The target was an SseB family protein from Dermacoccus.

Target sequence: MNGAPFNQPATLATLLVTAARDDNDLLTAKVNDQTVIPLFTSHAALSASPLVAGWAKVEGDSAIRFFIRAAQRDMGVTIDDGYVSVPFSVEEVRLIADAYMALRD

Starting minibinder sequence: MKKLKKIRITVIIYREDDEDDFDEEVVEIGEEDKNPFAKLFSVLLKLAKKKGKGSKLRLIIKLIYEN

Computed backbone of the complex, before any changes:
């Protein structure tokens, strides 16, 4: 049975942040031998992460736009809130991005 | 001609040290959702917080078309 486990606003915006170099190239990391773009729900989570170092700036975008960008680079992502990290494989990223684009047709 | 109607995502979160200790939620995303993936990410973060550190994720994604 699935009750009402989710009582969040209907128009919840999800802005994620990640680290980039001076040339706007996003930093990547290796997680379980996969290259991922590490995404964070806050600057605090980003600053505390051991996955990113040597960054010049913080870049923010919607989650789906990061997924589309990751799919284009054949990479997975992680989403980290400072307590847990939720990994998405390349296959999952691609499927989600492709499905989103198909819904918009 | 068939048209994609919605995306059904089953999210399963479990602890690495006890795969029998899992939670599961189903999220459906349709054409009319204003923030389609906000629903997904809110569910993911809720479940991950409930399970805590050392959680792993599995997604089962189904595409549902018009009959």
């Amino acid at each position: 049975m699935n009750g009402a486990p989710f009582n969040q606003p209907a128009t919840l915006a999800t802005l994620l942040v990640t680290a980039a170099r001076d040339d706007n190239d996003l930093l990547t990391a290796k997680v379980n031998d996969q290259t991922v773009i590490p995404l964070f729900t806050s600057h605090a989570a980003l600053s505390a992460s051991p996955l990113v170092a040597g960054w010049a700036k913080v870049e923010g975008d919607s989650a789906i736009r990061f997924f589309i960008r990751a799919a284009q680079r054949d990479m997975g992502v992680t989403i980290d809130d400072g307590y847990v990290s939720v990994p998405f494989s390349v296959e999952e990223v691609r499927l989600i991005a492709d499905a989103y684009m198909a819904l918009r047709d | 001609m068939k048209k994609l109607k919605k995306i059904r995502i089953t999210v399963i979160i479990y602890r690495e040290d006890d795969e029998d200790d899992f939670d599961e939620e189903v999220v459906e995303i349709g054409e009319e959702d204003k923030n389609p993936f906000a629903k997904l990410f809110s569910v993911l973060l809720k479940l991950a917080k409930k399970k805590g550190k050392g959680s792993k994720l599995r997604l089962i994604i189904k595409l549902i078309y018009e009959n």

All structures and binding effects were predicted by computation, and none was measured.

## Variant 1: I7Y and E31D

Under I7Y and E31D, predicted binding to the target was impaired. Binder I7, on the first strand, had rested against target A99 and L103, while loop residue E31 had only grazed L103. The variant could not be placed reliably on the target. Tyrosine may have been too bulky for the isoleucine's site, but the two changes were not separated. The starting design remained the parent sequence.

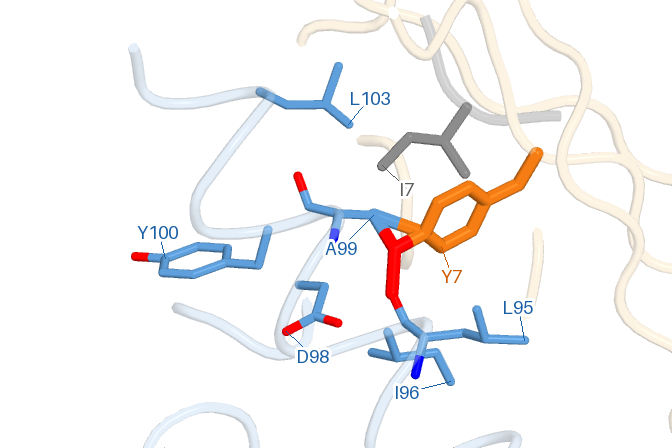
I7Y is shown near target A99, Y100 and L103, with the old side chain in gray, the new one in orange and target residues in blue. Dashes in these pictures mark polar contacts in a single prediction; the text follows the consensus of the predictions, so the two can differ.

## Variant 2: K6I and K46E

Swapped into the parent sequence, K6I and K46E weakened predicted binding. Binder K6, on the first strand, had lightly touched target L103, and K46, on the helix, had no lasting target contact. No dependable arrangement of the complex emerged, and the sparse original contacts did not explain the loss. Both lysines were retained.

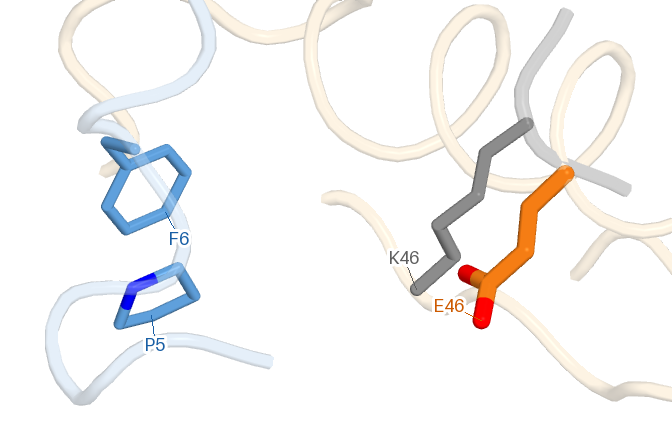
The binder's K46E change is shown with target P5 and F6.

## Variant 3: K39A and F41M

The variant with K39A and F41M was predicted to be a poorer binder. Both positions lay on the binder helix, where K39 had no steady partner but F41 sat against target A63, F67 and I79. The variant's binding geometry was uncertain. Losing an aromatic ring from that hydrophobic patch seemed the likelier cause, although an effect of K39A could not be excluded. Neither change was kept.

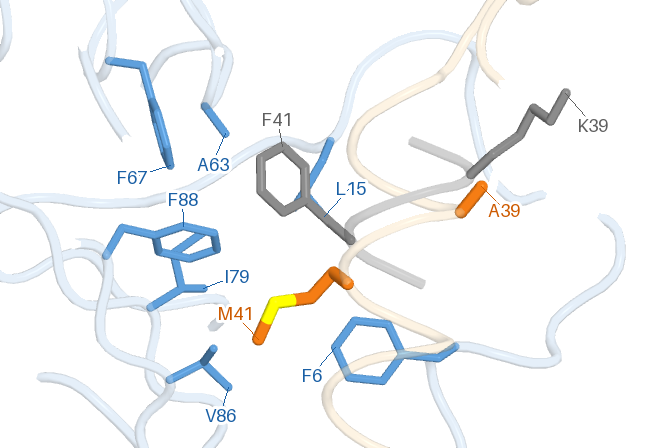
F41M and K39A are shown with target residues including A63, F67, I79 and F88.

## Variant 4: I29G

When I29G was modeled, the complex was destabilized. Binder I29, on the second strand, had made only a glancing contact with target L103, and the glycine variant had no well-defined placement. Because isoleucine favors strands and glycine makes a backbone more flexible, the cost may have arisen within the binder's own fold. I29 stayed.

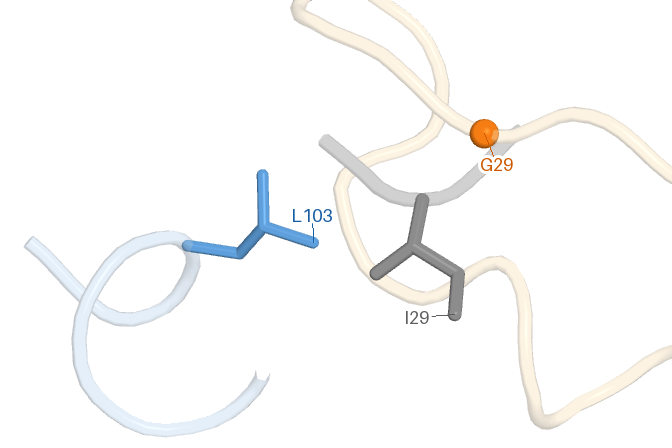
The binder's I29G change is shown beside target L103.

## Variant 5: L44V

Following L44V, the complex showed improved predicted binding. On the binder helix, L44 had contacted target F88, whereas V44 met both V86 and F88. Nearby, binder L40 gained a contact with target I96, and binder L45 lost one with target D81. The shorter, branched side chain probably let the helix settle more snugly against the target's hydrophobic strand. This variant became the parent sequence.

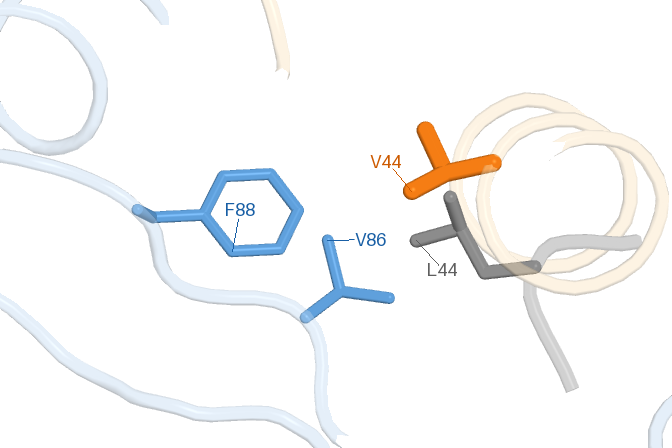
L44V is shown with target V86 and F88.

## Variant 6: F37Y

Against the target, the F37Y variant was predicted to perform far worse than the parent sequence. F37, on the binder helix, had nestled among target I64, I96, A99 and Y100. With tyrosine, no trustworthy model of the complex was obtained. The only addition was a hydroxyl, which suggested that this largely nonpolar pocket lacked either the room or a hydrogen-bond partner for it. The change was dropped.

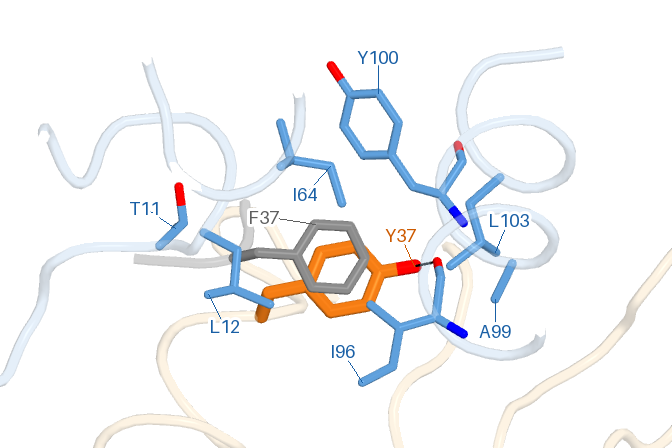
F37Y is shown with target residues including I64, I96, A99 and Y100.

## Variant 7: K49R

Predicted binding improved under K49R. On the binder helix, K49 had formed a salt bridge with target D81 and leaned against V84. Arginine preserved both interactions and also reached target Y83. Its broad, flat guanidinium group probably suited a site offering an acid next to an aromatic ring. Binder L45 also regained contact with target D81. K49R joined L44V in the parent sequence.

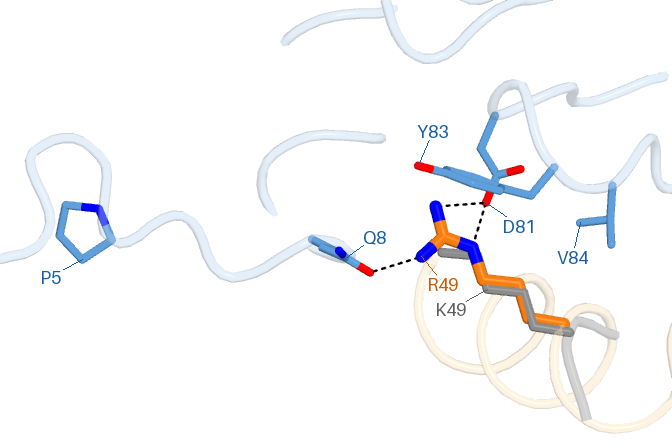
K49R is shown with target residues including D81, Y83 and V84.

## Variant 8: R58F and L59F

Introduced into the parent sequence, R58F and L59F severely impaired predicted binding. On the binder's third strand, R58 had only brushed target E92, while L59 had fitted against F88, E92 and I96. The variant found no convincing position on the target. A rigid ring at position 59 may have crowded that site, but the loss could not be assigned to either change alone. Both were discarded.

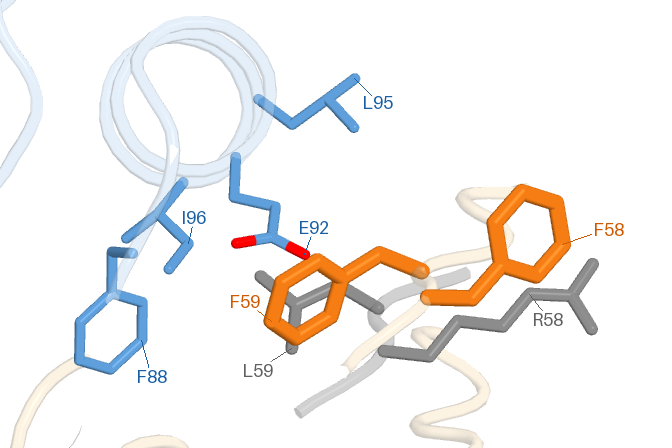
L59F and R58F are shown with target F88, E92, L95 and I96.

## Variant 9: R49M and I61Y

The variant with R49M and I61Y behaved in the predictions much like the parent sequence. Binder M49 lost the salt bridge and only skimmed target D81 and V84. On the third strand, Y61 kept the contact with target L95 and exchanged A99 for D98. Elsewhere, binder I29 and F37 gained contact with target L103, F37 also met target D61, and binder A48 parted from target V84. Gains may have offset losses, but neither change was tested alone. Neither was carried forward.

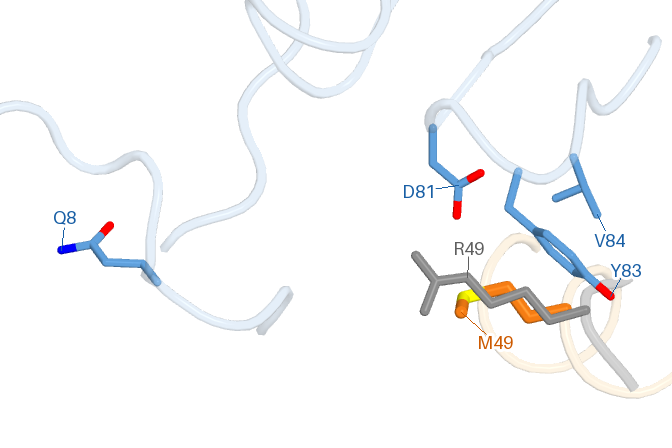
R49M is shown with target Q8, D81, Y83 and V84.

## Variant 10: I7M

Modeling I7M gave a less stable complex. Methionine on the binder's first strand reached the same target residues as isoleucine, A99 and L103, while binder L45 lost its contact with target I79. The local contacts therefore did not explain the result. Together with the earlier tyrosine variant, it hinted that a compact, branched side chain suited this strand position. I7 was retained.

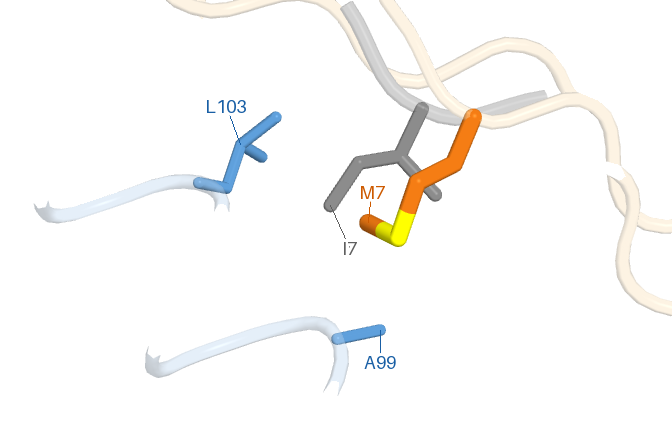
I7M is shown with target A99 and L103.

## Variant 11: A38T

Following A38T, predicted binding was essentially unchanged. A38, on the binder helix, had no persistent target contact in the parent sequence. Threonine lay against target T11 and L12 and formed hydrogen bonds with target D61, including one through the backbone. Binder I29 and F37 also gained contact with target L103. The new hydrogen bonds may only have repaid the cost of taking polar groups out of water. The change was not adopted.

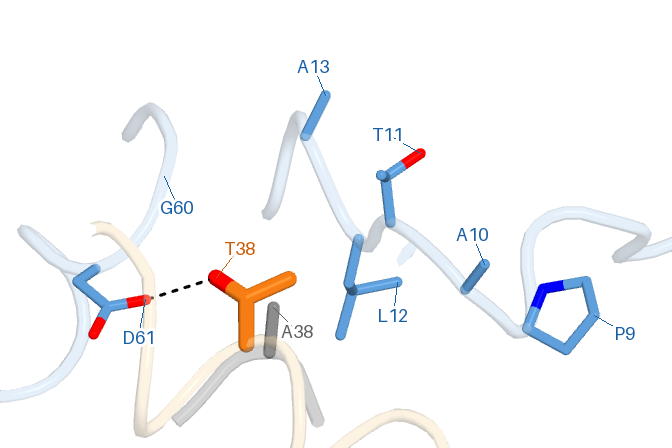
A38T is shown with target residues including T11, L12 and D61.

## Variant 12: L45I

The L45I variant was predicted to perform on par with the parent sequence. At this position on the binder helix, both leucine and isoleucine contacted target I79 and D81. The two have the same size and similar hydrophobicity, and the site appeared indifferent to where the side chain branched. L45 stayed in place.

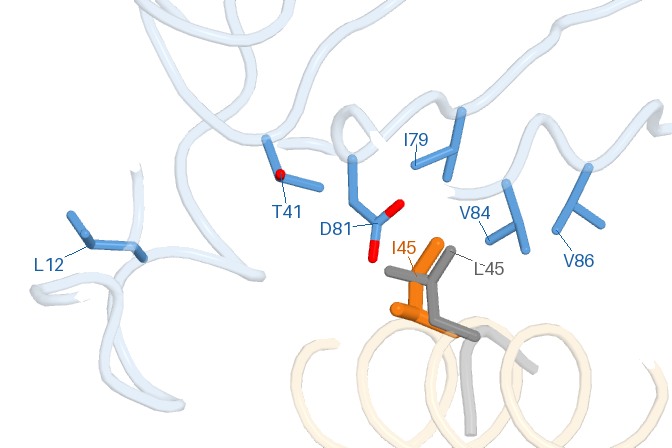
L45I is shown with target residues including I79, D81 and V86.

## Variant 13: R49S

Under R49S, computed binding was impaired. Binder R49 had paired with target D81 and lain against Y83 and V84, whereas serine made only faint contact with D81 and V84. Short and uncharged, it probably could not span the gap from the binder helix to this target loop or replace the salt bridge. Arginine was kept.

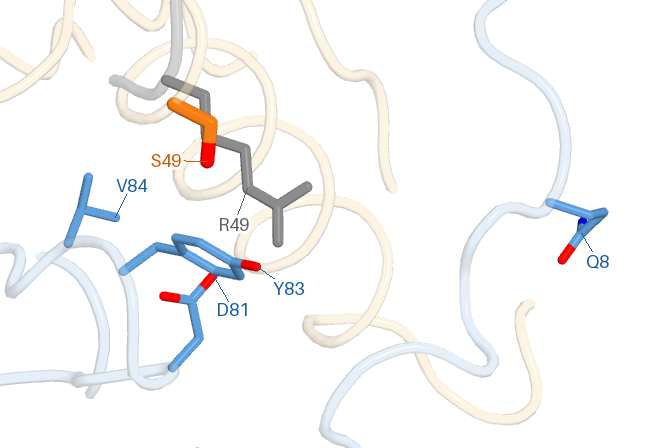
R49S is shown with target Q8, D81, Y83 and V84.

## Variant 14: R49Y

Swapped into the parent sequence, R49Y reduced predicted binding. Tyrosine still met target Y83 but lost the D81 salt bridge and the V84 contact, while binder F37 picked up a contact with target D61. Bulk alone apparently could not stand in for a long, positively charged side chain. By that reading, the neutral result with R49M may have reflected compensation by I61Y. R49 again stayed.

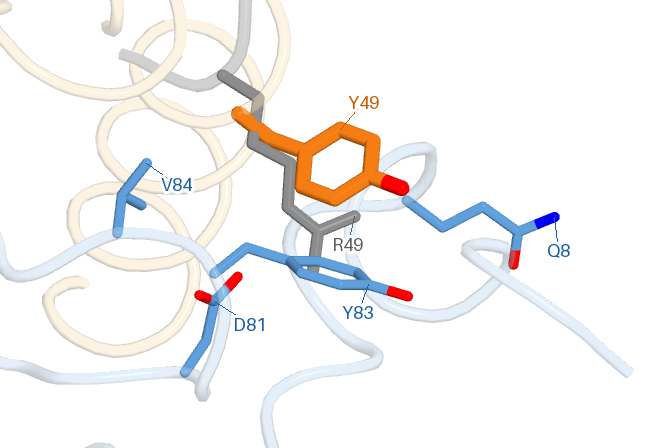
R49Y is shown with target Q8, D81, Y83 and V84.

## Variant 15: L63Y

Variant L63Y behaved as an improved binder in the predictions. L63, on the binder's third strand, had not consistently reached the target. Tyrosine lay across target A99 and A102 and formed a hydrogen bond to the backbone of A99. These small alanines probably left room for a ring to approach the target helix closely. Binder I29 and S42 gained contacts with target L103 and T11, respectively, while binder R49 lost target V84. L63Y entered the parent sequence.

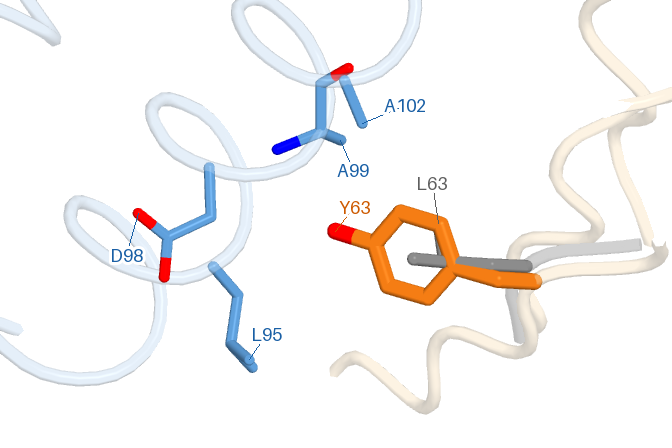
L63Y is shown with target L95, D98, A99 and A102.

## Variant 16: F41N

When F41N was modeled, the complex lost stability. Binder F41 had engaged target F67, I79 and F88, of which asparagine kept only I79. Binder F37 shifted toward target A63 and F67, giving up A99, Y100 and a backbone hydrogen bond to target D61, while binder P36 met Y100. A small polar amide probably left the hydrophobic patch underfilled. A preference for phenylalanine also fitted the earlier variant containing F41M. The change was rejected.

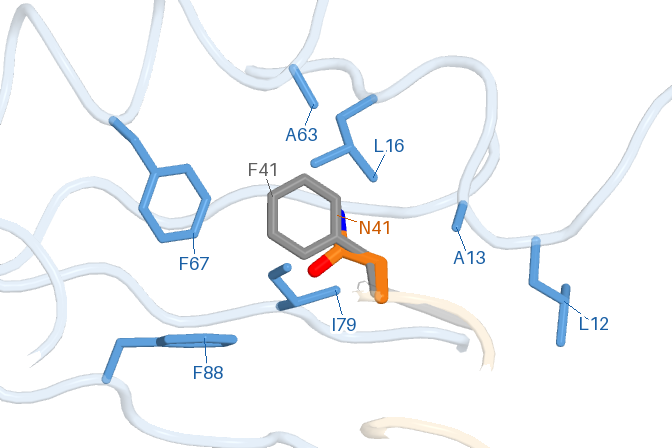
F41N is shown with target residues including A63, F67, I79 and F88.

## Variant 17: E31K and L40F

Following E31K and L40F, the complex showed stronger predicted binding. In the binder loop, K31 settled against target L103, which glutamate had only grazed. On the helix, F40 kept leucine's contact with target I96 and added F88. Binder F41 traded target F88 for A63, binder R49 regained target V84, and binder F37 and A38 lost backbone hydrogen bonds to target D61. Fuller hydrophobic packing or a positive charge near target D105 could each have helped, but neither change was isolated. Both were carried forward.

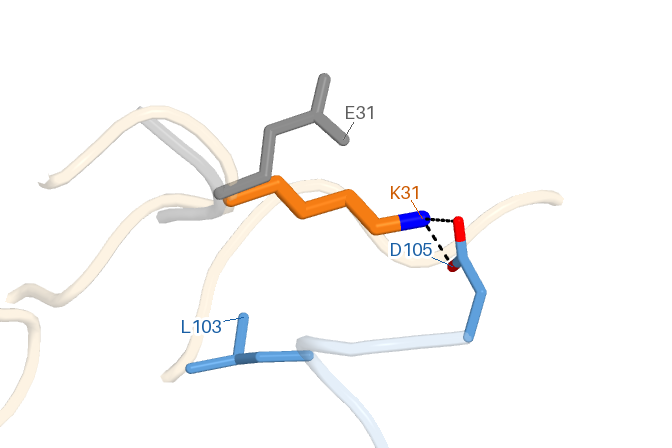
E31K is shown with target L103 and D105.

## Variant 18: A38Y

Against the target, the A38Y variant was predicted to perform about as well as the parent sequence. Binder A38 had lightly touched target A13, and the much larger tyrosine only skirted A13 and T14. As with threonine, the result suggested a tolerant position at the edge of the interface. Alanine was retained.

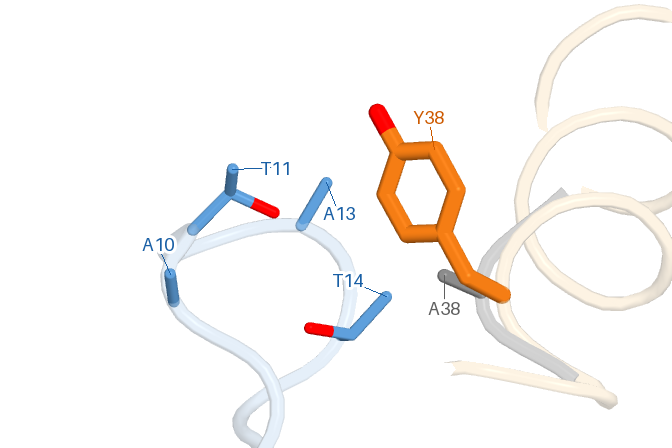
A38Y is shown with target A10, T11, A13 and T14.

## Final design

The best design was variant 17, which carried E31K, L40F, L44V, K49R and L63Y. It was predicted to bind far better than the starting sequence, and its interface was modeled with confidence.

Final sequence: MKKLKKIRITVIIYREDDEDDFDEEVVEIGKEDKNPFAKFFSVVLKLARKKGKGSKLRLIIKYIYEN

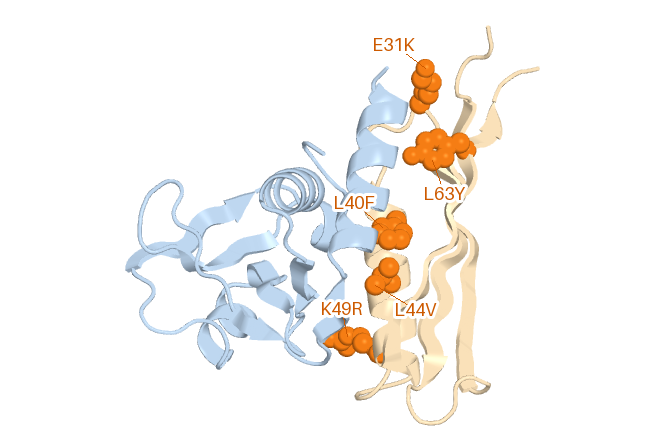
The whole final complex is shown with the target in pale blue, the binder in pale orange and the side chains that differ from the start as orange spheres.

## What the predictions favored

The predictions favored a binder helix with a hydrophobic, phenylalanine-rich face. Binder F37 occupied the pocket around target I64, I96 and Y100, F40 bridged target F88 and I96, and F41 covered the patch around target A63, F67 and I79. Against target V86 and F88, valine was preferred to leucine at binder position 44. At position 49, arginine fared best, combining a salt bridge to target D81 with packing against Y83 and V84.

The binder's strands and loops completed the surface. Binder L57, L59 and I61 supplied aliphatic contacts along the target from V86 to I96, while binder L4, I7, I29 and K31 gathered around target L103. Tyrosine was favored at binder position 63, where it could both cover target alanines and hydrogen-bond to the backbone.

Binder position 38 tolerated threonine or tyrosine and position 45 tolerated isoleucine, without predicted gain. The predictions argued most strongly against a hydroxyl on F37 and against paired phenylalanines at 58 and 59. They also disfavored glycine at 29, methionine at 7, a small polar residue at 41, and giving up the salt bridge at 49 with no accompanying change.